The target is the CRISPR-associated endoribonuclease Cas2 from the Terrabacteria group.

Target sequence: MLVLVTYDVAITTDGGAARLRRVAKICEQYGVRVQNSVFECIVDATQKKRLEMDLMKVIDEQVDSIRIYQLGNQYRNKVKHIGAKETINVEDPLIF

Starting minibinder sequence: SALEEAQRLARIASRVFNRTKREFREAYAAGDNRLARRRYRAYQRSFREFVERYIEFRELRLAQ

Predicted structure:
């Protein structure tokens, strides 16, 4: 199956660049980088689960988010969320 | 064609996203909190727009 992995990294943190490099390394085991933090991967169901687990170990779940879209089905709405699933605007977003 | 148009829109959205990301980082580094908030919203919108345009392009290509 073809999946698109998008990674919204907290770019204001000191570790963001390092986390992005690790995410890229994991995704590129199964595919290619389309954009700075967007990857296309070809996986089976077992590999998709492994990909999800490996990404969870690398990201900062409190401030980062990953969305995994399964492509190839018309009117796609199968999305897997990992990390910060909703935009929770804290009263002091530090920058927002 | 619909495919060529979708590809063009995705490329435009990619350029916009890269610009808004840079502009947000600059405002944040400068300590201009009001501008940084405004630029962050533009950056987040452009990221979502790129993802949507890219998915549309890829879905059309896969349907061929």
């Amino acid at each position: 199956m073809l999946v698109l992995v998008t990674y919204d990294v907290a770019i204001t943190t000191d570790g963001g660049a390092a986390r992005l490099r690790r995410v890229a390394k994991i995704c590129e085991q199964y595919g290619v980088r389309v954009q700075n933090s967007v990857f296309e991967c070809i996986v089976d169901a077992t590999q998709k689960k492994r990909l999800e687990m490996d990404l969870m170990k690398v990201i900062d779940e409190q401030v980062d988010s990953i969305r995994i879209y399964q492509l190839g089905n018309q009117y796609r709405n199968k999305v897997k969320h990992i990390g910060a699933k909703e935009t929770i605007n804290v009263e002091d977003p530090l920058i927002f | 064609s619909a495919l060529e148009e979708a590809q063009r829109l995705a490329r435009i959205a990619s350029r916009v996203f890269n610009r808004t990301k840079r502009e947000f980082r600059e405002a944040y580094a400068a300590g201009d909190n009001r501008l940084a908030r405004r630029r962050y919203r533009a950056y987040q919108r452009s990221f979502r727009e790129f993802v949507e345009r890219y998915i549309e392009f890829r879905e059309l290509r896969l349907a061929q």

Every structure and binding outcome here comes from computation rather than experiment.

## Mutant 1: Y40F, Y54W

In terms of predicted binding, Y40F with Y54W is a step backward from the starting design, which remains the template. Binder Y40 rests against target F96, while binder Y54 contacts target L4, V34 and E40 and hydrogen-bonds to E40. Both mutations remove a hydroxyl, and tryptophan adds bulk. The mutant cannot be placed reliably, so its contacts are unknown.

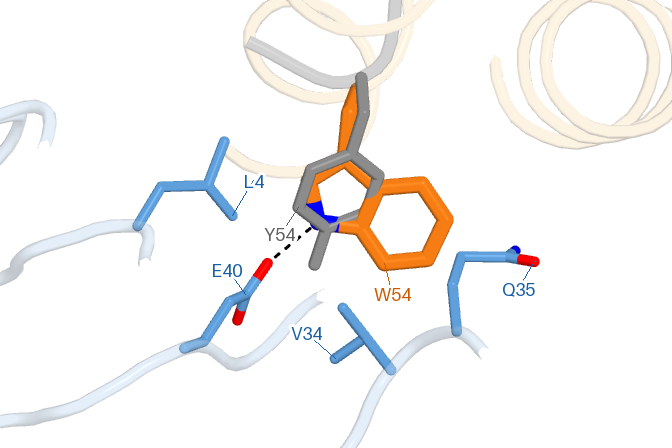
Binder Y54W, with the old side chain in gray, the new one in orange, and target L4, V34, Q35 and E40 in blue. In every panel, a dashed line is a polar contact in that particular model; the description keeps to bonds found in a majority of the models.

## Mutant 2: K21Y, Y54W

The K21Y and Y54W substitutions reduce predicted affinity. Binder K21 only grazes target N36 in the template, and again no dependable binding mode emerges. Y54W is common to both mutants so far, suggesting that tryptophan cannot reproduce tyrosine's fit and its hydrogen bond to target E40.

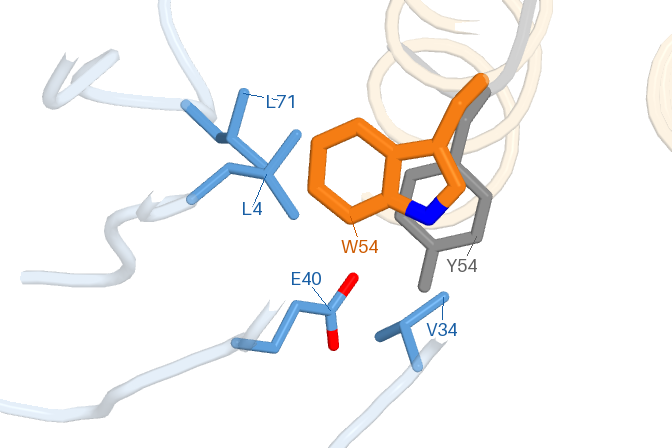
Binder Y54W overlaid on the template pose, near target L4, V34, E40 and L71.

## Mutant 3: R58L

Per the model, R58L boosts affinity greatly. Binder R58 forms a salt bridge with target E40. Leucine gives up that charge pair but still touches E40 and adds target L2 and L71; covering these nonpolar side chains is probably worth more than the bridge. Elsewhere, binder F17 and N18 engage target Q35, and binder E59 meets target L71. This mutant becomes the template.

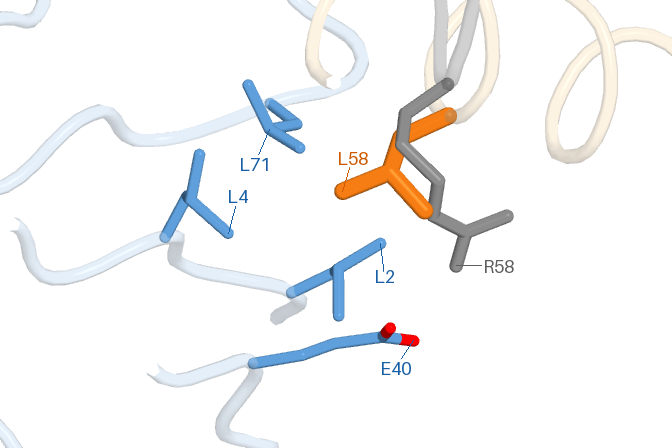
Binder R58L among target L2, L4, E40 and L71.

## Mutant 4: Q44Y, R61N

Carrying Q44Y and R61N, the binder is expected to attach less firmly. Binder position 44 trades a hydrogen bond to target D8 for packing against target E86 and F96, and position 61 loses its salt bridge to target E40. The binder shifts, making new contacts near the target's C-terminus while losing those with target T12. Either mutation could be responsible, and neither is kept.

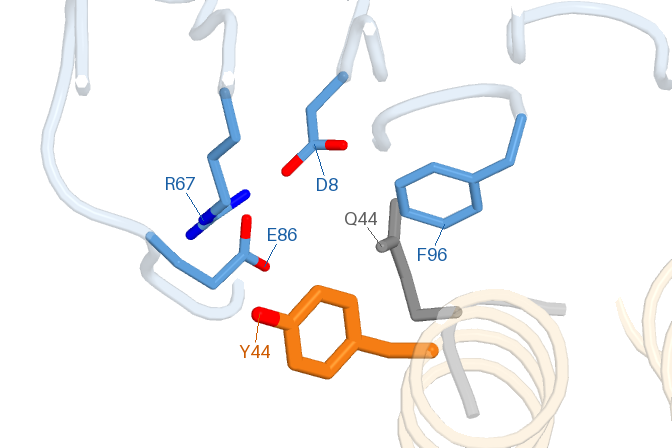
Binder Q44Y with target D8, R67, E86 and F96.

## Mutant 5: R25K, N33R

With the template as the baseline, R25K plus N33R raises computed affinity. Binder R25 has no stable partner in the template, whereas K25 lies against target I11, joined by binder K21. Lysine's methylene chain can cover a nonpolar residue while its charge stays in water. Binder position 33 makes no lasting contact before or after, so the contacts point toward K25 without isolating it. Both mutations carry forward.

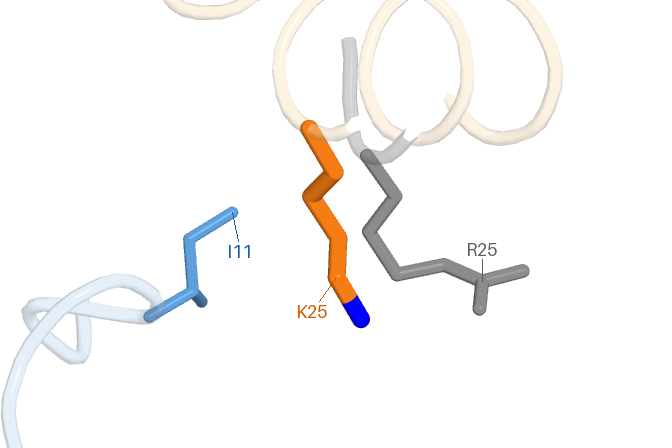
Binder R25K beside target I11.

## Mutant 6: S14L, N18T

In terms of modelled binding, S14L with N18T is a large step backward. Binder S14 and N18 both hydrogen-bond to target Q35. L14, whose side chain cannot form such a bond, merely brushes Q35, and T18 holds no contact. Binder K21, F24 and Y43 also leave target I11. Depriving target Q35 of these polar partners is a plausible cause. The template stays.

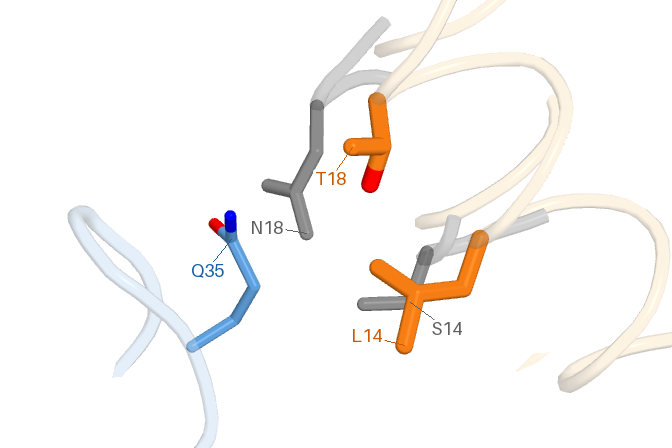
Binder S14L and N18T around target Q35.

## Mutant 7: R48Q, F50K, L58V

The R48Q, F50K and L58V substitutions sharply reduce predicted affinity and are dropped. In the template, binder R48 has no regular partner, F50 covers target Q35 and V38, and binder L58 reaches target L2, E40 and L71. The mutant's placement is uncertain, but lysine would bring charge into a packed site, and valine may be too short to replace leucine.

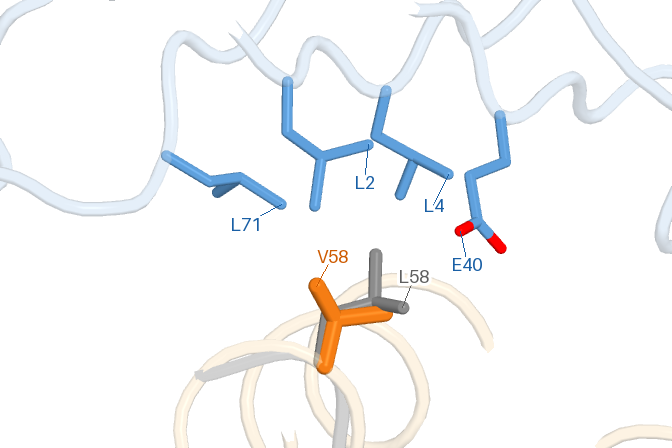
Binder L58V overlaid on the template pose, near target L2, L4, E40 and L71.

## Mutant 8: Y40I, R61N

Per the model, Y40I with R61N lowers affinity substantially. Binder Y40 has no consistent contact in this template, and I40 only skims target P93. R61N again removes the salt bridge to target E40. As in mutant 4, the binder moves and loses contact around target T12, hinting that the bridge helps hold it in register. Neither mutation is retained.

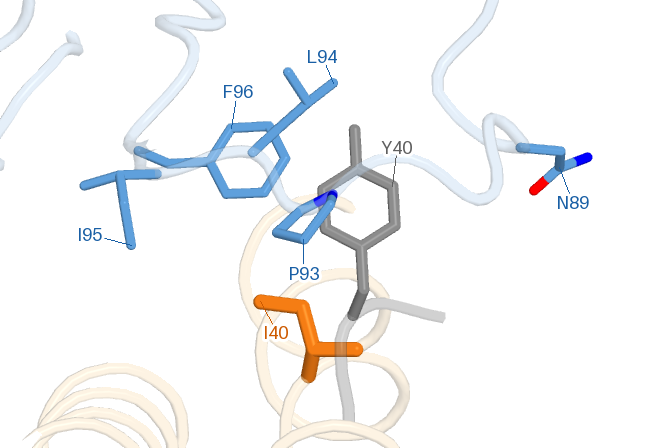
Binder Y40I with target N89, P93, L94, I95 and F96.

## Mutant 9: F17L, N18T, Y28I

Carrying F17L, N18T and Y28I, the binder is predicted to attach more firmly. Each position keeps its partners: binder L17 leans on target Q35, T18 hydrogen-bonds to it, and binder I28 contacts target T12 and F96. Binder Y43 and Q44 lose their contacts with target I11 and D8, respectively, so the contacts do not explain the gain. N18T is tolerated here, which casts suspicion on S14L in mutant 6. All three mutations enter the template.

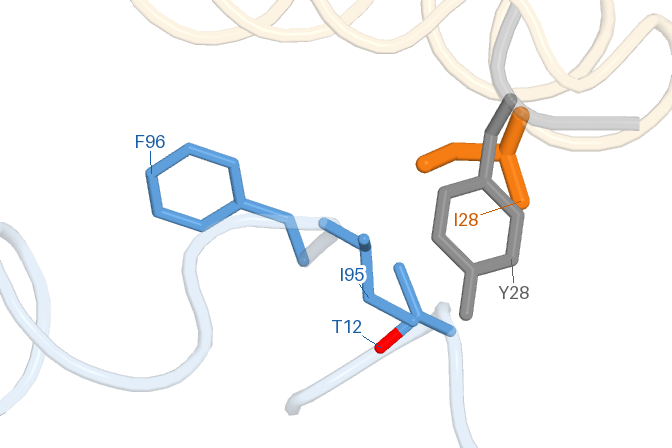
Binder Y28I beside target T12, I95 and F96.

## Mutant 10: F24W

Relative to the template, F24W keeps computed affinity near baseline. Binder F24 spans target I11, T12 and F96, whereas W24 retains only I11, and binder K21 loses its contact there. The larger ring brings no evident benefit, though this edge of the interface seems forgiving. The template keeps F24.

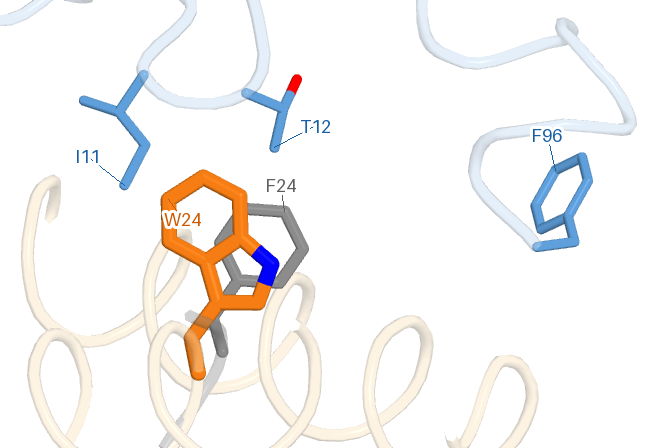
Binder F24W with target I11, T12 and F96.

## Mutant 11: E5R, K25Y, Y40F

For predicted binding, E5R, K25Y and Y40F together are a major step backward. Binder position 5 has no stable contact either way, Y25 still touches target I11, and binder position 40 switches from target F96 to V90. Binder K21 moves from target I11 to N36, and binder F24 leaves target T12. A bulky Y25 may disturb its neighbours, but the cause is unresolved. The template is unchanged.

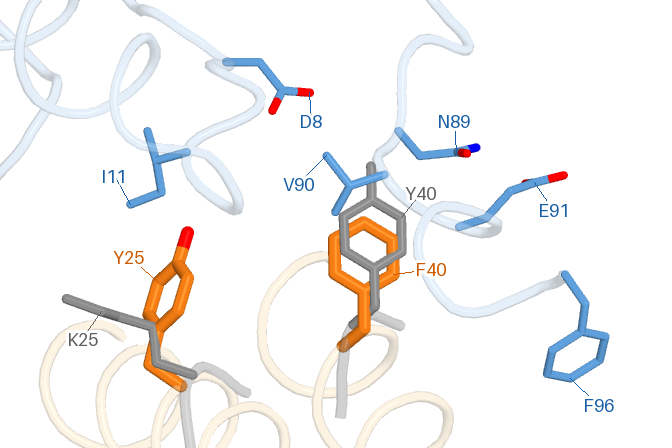
Binder Y40F and K25Y with target D8, I11, N89, V90, E91 and F96.

## Mutant 12: R37I, Y40N

The R37I and Y40N substitutions are roughly neutral for modelled affinity. Binder R37 and Y40 both lie against target F96, and neither replacement keeps a steady contact. Their packing on this terminal residue therefore appears to contribute little. The pair is not adopted.

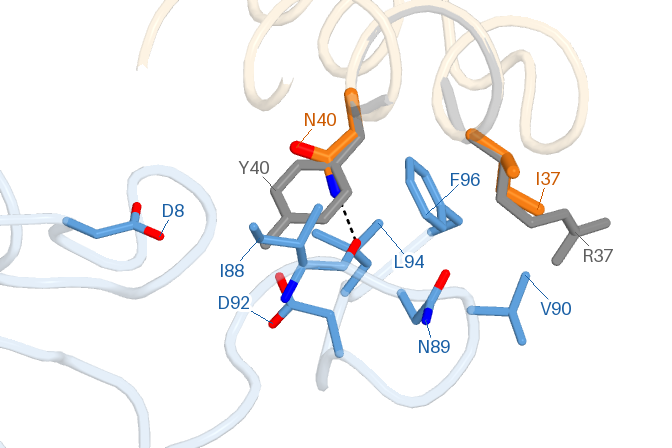
Binder Y40N and R37I with target residues including D8, V90, L94 and F96.

## Mutant 13: K21H, K25M, F50H

Per the model, combining K21H, K25M and F50H lowers affinity severely. Both binder lysines contact target I11 in the template, and binder F50 sits on target V34, Q35 and V38. The mutant yields no trustworthy pose. Histidine, smaller and more polar than phenylalanine, may suit the valines poorly, although the lysine replacements could also matter. The template stands.

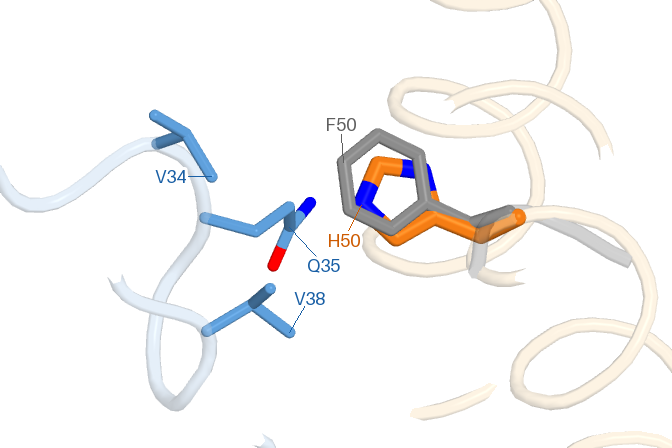
Binder F50H overlaid on the template pose, near target V34, Q35 and V38.

## Mutant 14: Y40I, F47Q, F50I

Carrying Y40I, F47Q and F50I, the binder is expected to attach far less firmly. Binder Y40 touches target F96, binder F47 covers target T6 and V38, and binder F50 covers target V34, Q35 and V38. No reliable complex emerges after mutation. Since mutant 12 tolerates losing Y40, removal of the two phenyl rings from the target's strands is the likelier cause. None is kept.

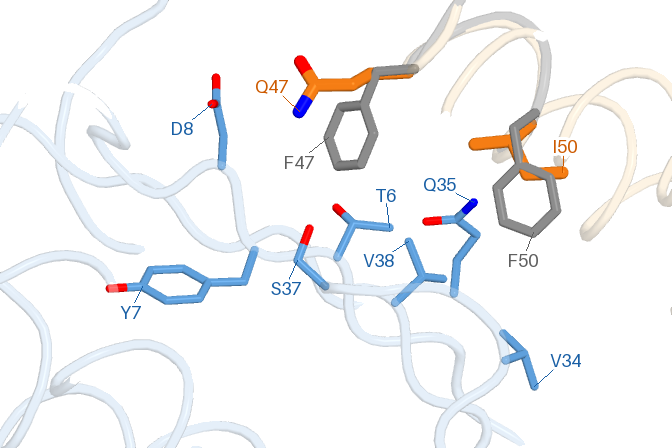
Binder F47Q and F50I overlaid on the template pose, near target residues including T6, V34, Q35 and V38.

## Mutant 15: K25R, F50Y, R61Y

With the template as the baseline, K25R, F50Y and R61Y greatly lower predicted affinity. Binder R25 preserves contact with target I11. Binder Y50 stays on target Q35 and V38 but exchanges packing on V34 for a hydrogen bond to its backbone. Binder Y61 loses the salt bridge to target E40. That loss, the cost of burying a hydroxyl, or both may outweigh the new bond. The mutant is set aside.

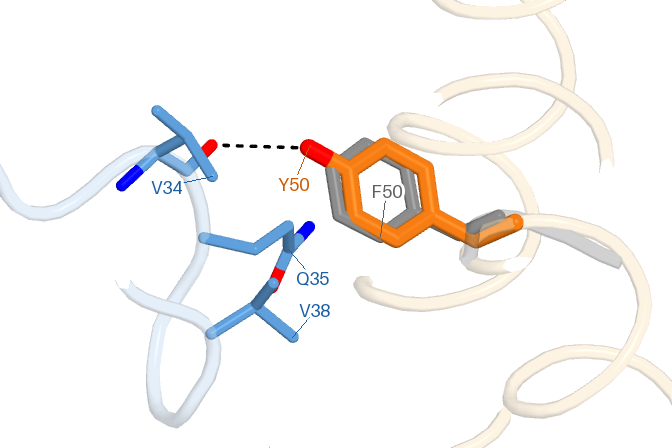
Binder F50Y beside target V34, Q35 and V38.

## Mutant 16: R33K

In terms of computed binding, R33K is neither a clear gain nor a clear loss. Binder R33 touches target I95 in the current template; lysine keeps the charge but not the contact. As a single mutation, this suggests that the contact is dispensable. The template retains R33.

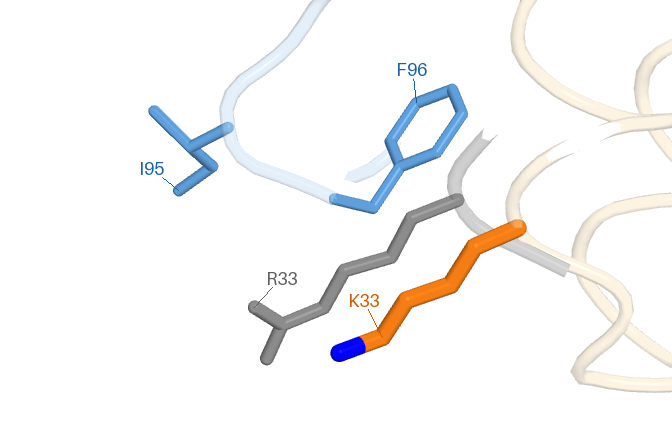
Binder R33K near target I95 and F96.

## Mutant 17: K21E, I28Y

The K21E and I28Y substitutions are about neutral with respect to predicted affinity. Binder position 21 leaves target I11 to contact and hydrogen-bond with target N36, whose amide can donate to a carboxylate. Binder Y28 keeps target T12 but loses F96. The effects may cancel or may each be small. Neither mutation carries forward.

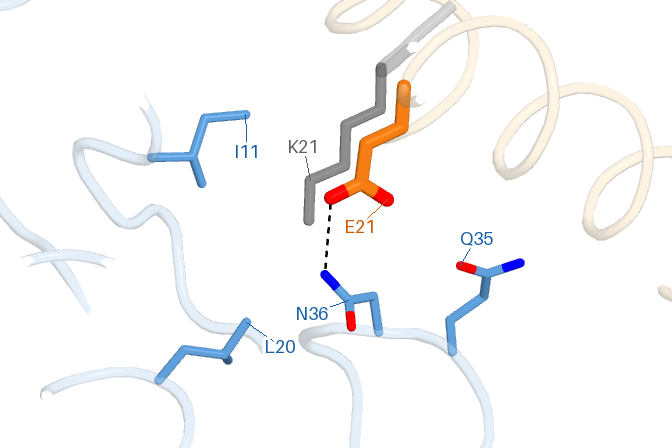
Binder K21E with target I11, L20, Q35 and N36.

## Mutant 18: E59L, R61N

Per the model, E59L with R61N lowers affinity. Binder E59 hydrogen-bonds to the backbone of target G72, whereas L59 rests against target G72 and Y75. Binder N61 again fails to replace the salt bridge to target E40. The added packing apparently does not repay the lost polar interactions, and the template stays.

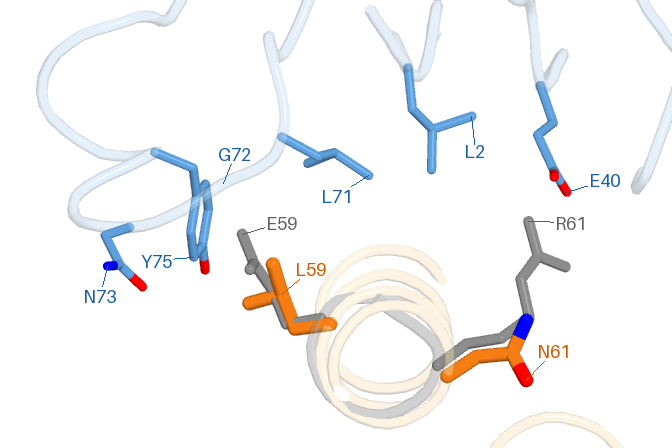
Binder E59L and R61N with target L2, E40, L71, G72, N73 and Y75.

## Mutant 19: Q44E, F50E, R61F

Carrying Q44E, F50E and R61F, the binder is predicted to attach much less firmly. Its pose is unresolved, so only the old contacts offer clues. Binder Q44 lightly touches target D8, which could repel a glutamate. F50E puts a charge where a ring covers target V34, Q35 and V38, and R61F cannot form the salt bridge to target E40. None is adopted.

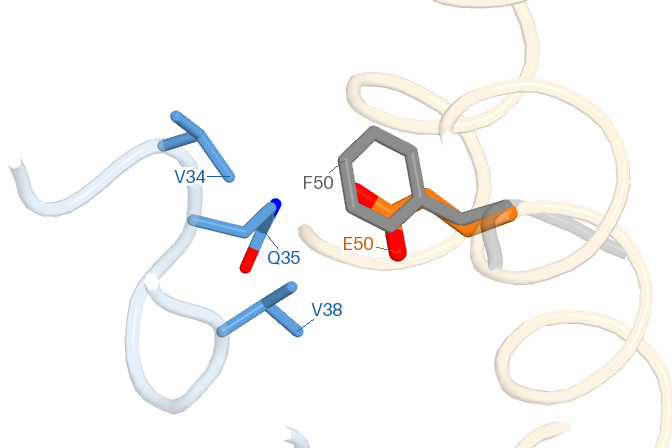
Binder F50E overlaid on the template pose, near target V34, Q35 and V38.

## Final design

The best design is mutant 9, predicted to bind far better than the start, with a confidently modelled interface. It carries F17L, N18T, R25K, Y28I, N33R and R58L.

Final sequence: SALEEAQRLARIASRVLTRTKREFKEAIAAGDRRLARRRYRAYQRSFREFVERYIEFLELRLAQ

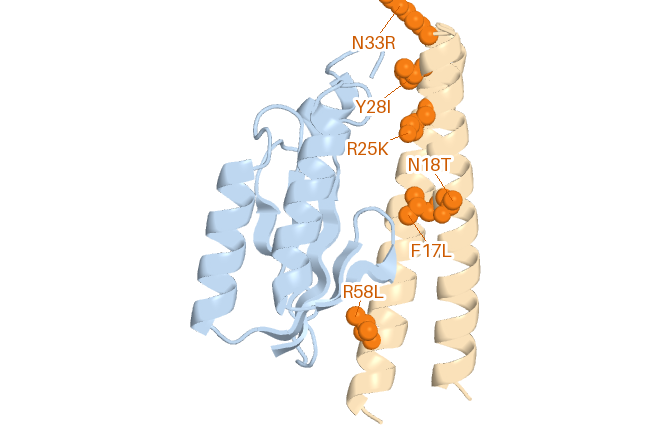
The final complex, with the target in pale blue, the binder in pale orange and side chains that differ from the start as orange spheres.

## What the target wants

The predictions favor a hydrophobic face on the binder's second helix, formed by F47, F50, V51, Y54, I55, L58 and L62, laid across target L2, L4, T6, V34, V38, Y69 and L71. Leucine at binder position 58 has the clearest support, since it gives a large predicted gain alone. Phenylalanine at 47 and 50 and tyrosine at 54 are also favored, though their replacements always come with other mutations.

Around this face, the predictions favor specific polar partners: binder Y54 and R61 for target E40, and small hydrogen-bonding side chains such as binder S14 and T18 for target Q35. Binder positions 21, 24, 25 and 28 cover the target's I11 and T12 loop with nonpolar groups or lysine stems and accept some variation. The contacts of binder 33, 37 and 40 with target I95 and F96 appear less important.

The modelled results argue against charged, more polar or smaller side chains at binder position 50, tryptophan at 54, leucine at 14, and giving up arginine at 61.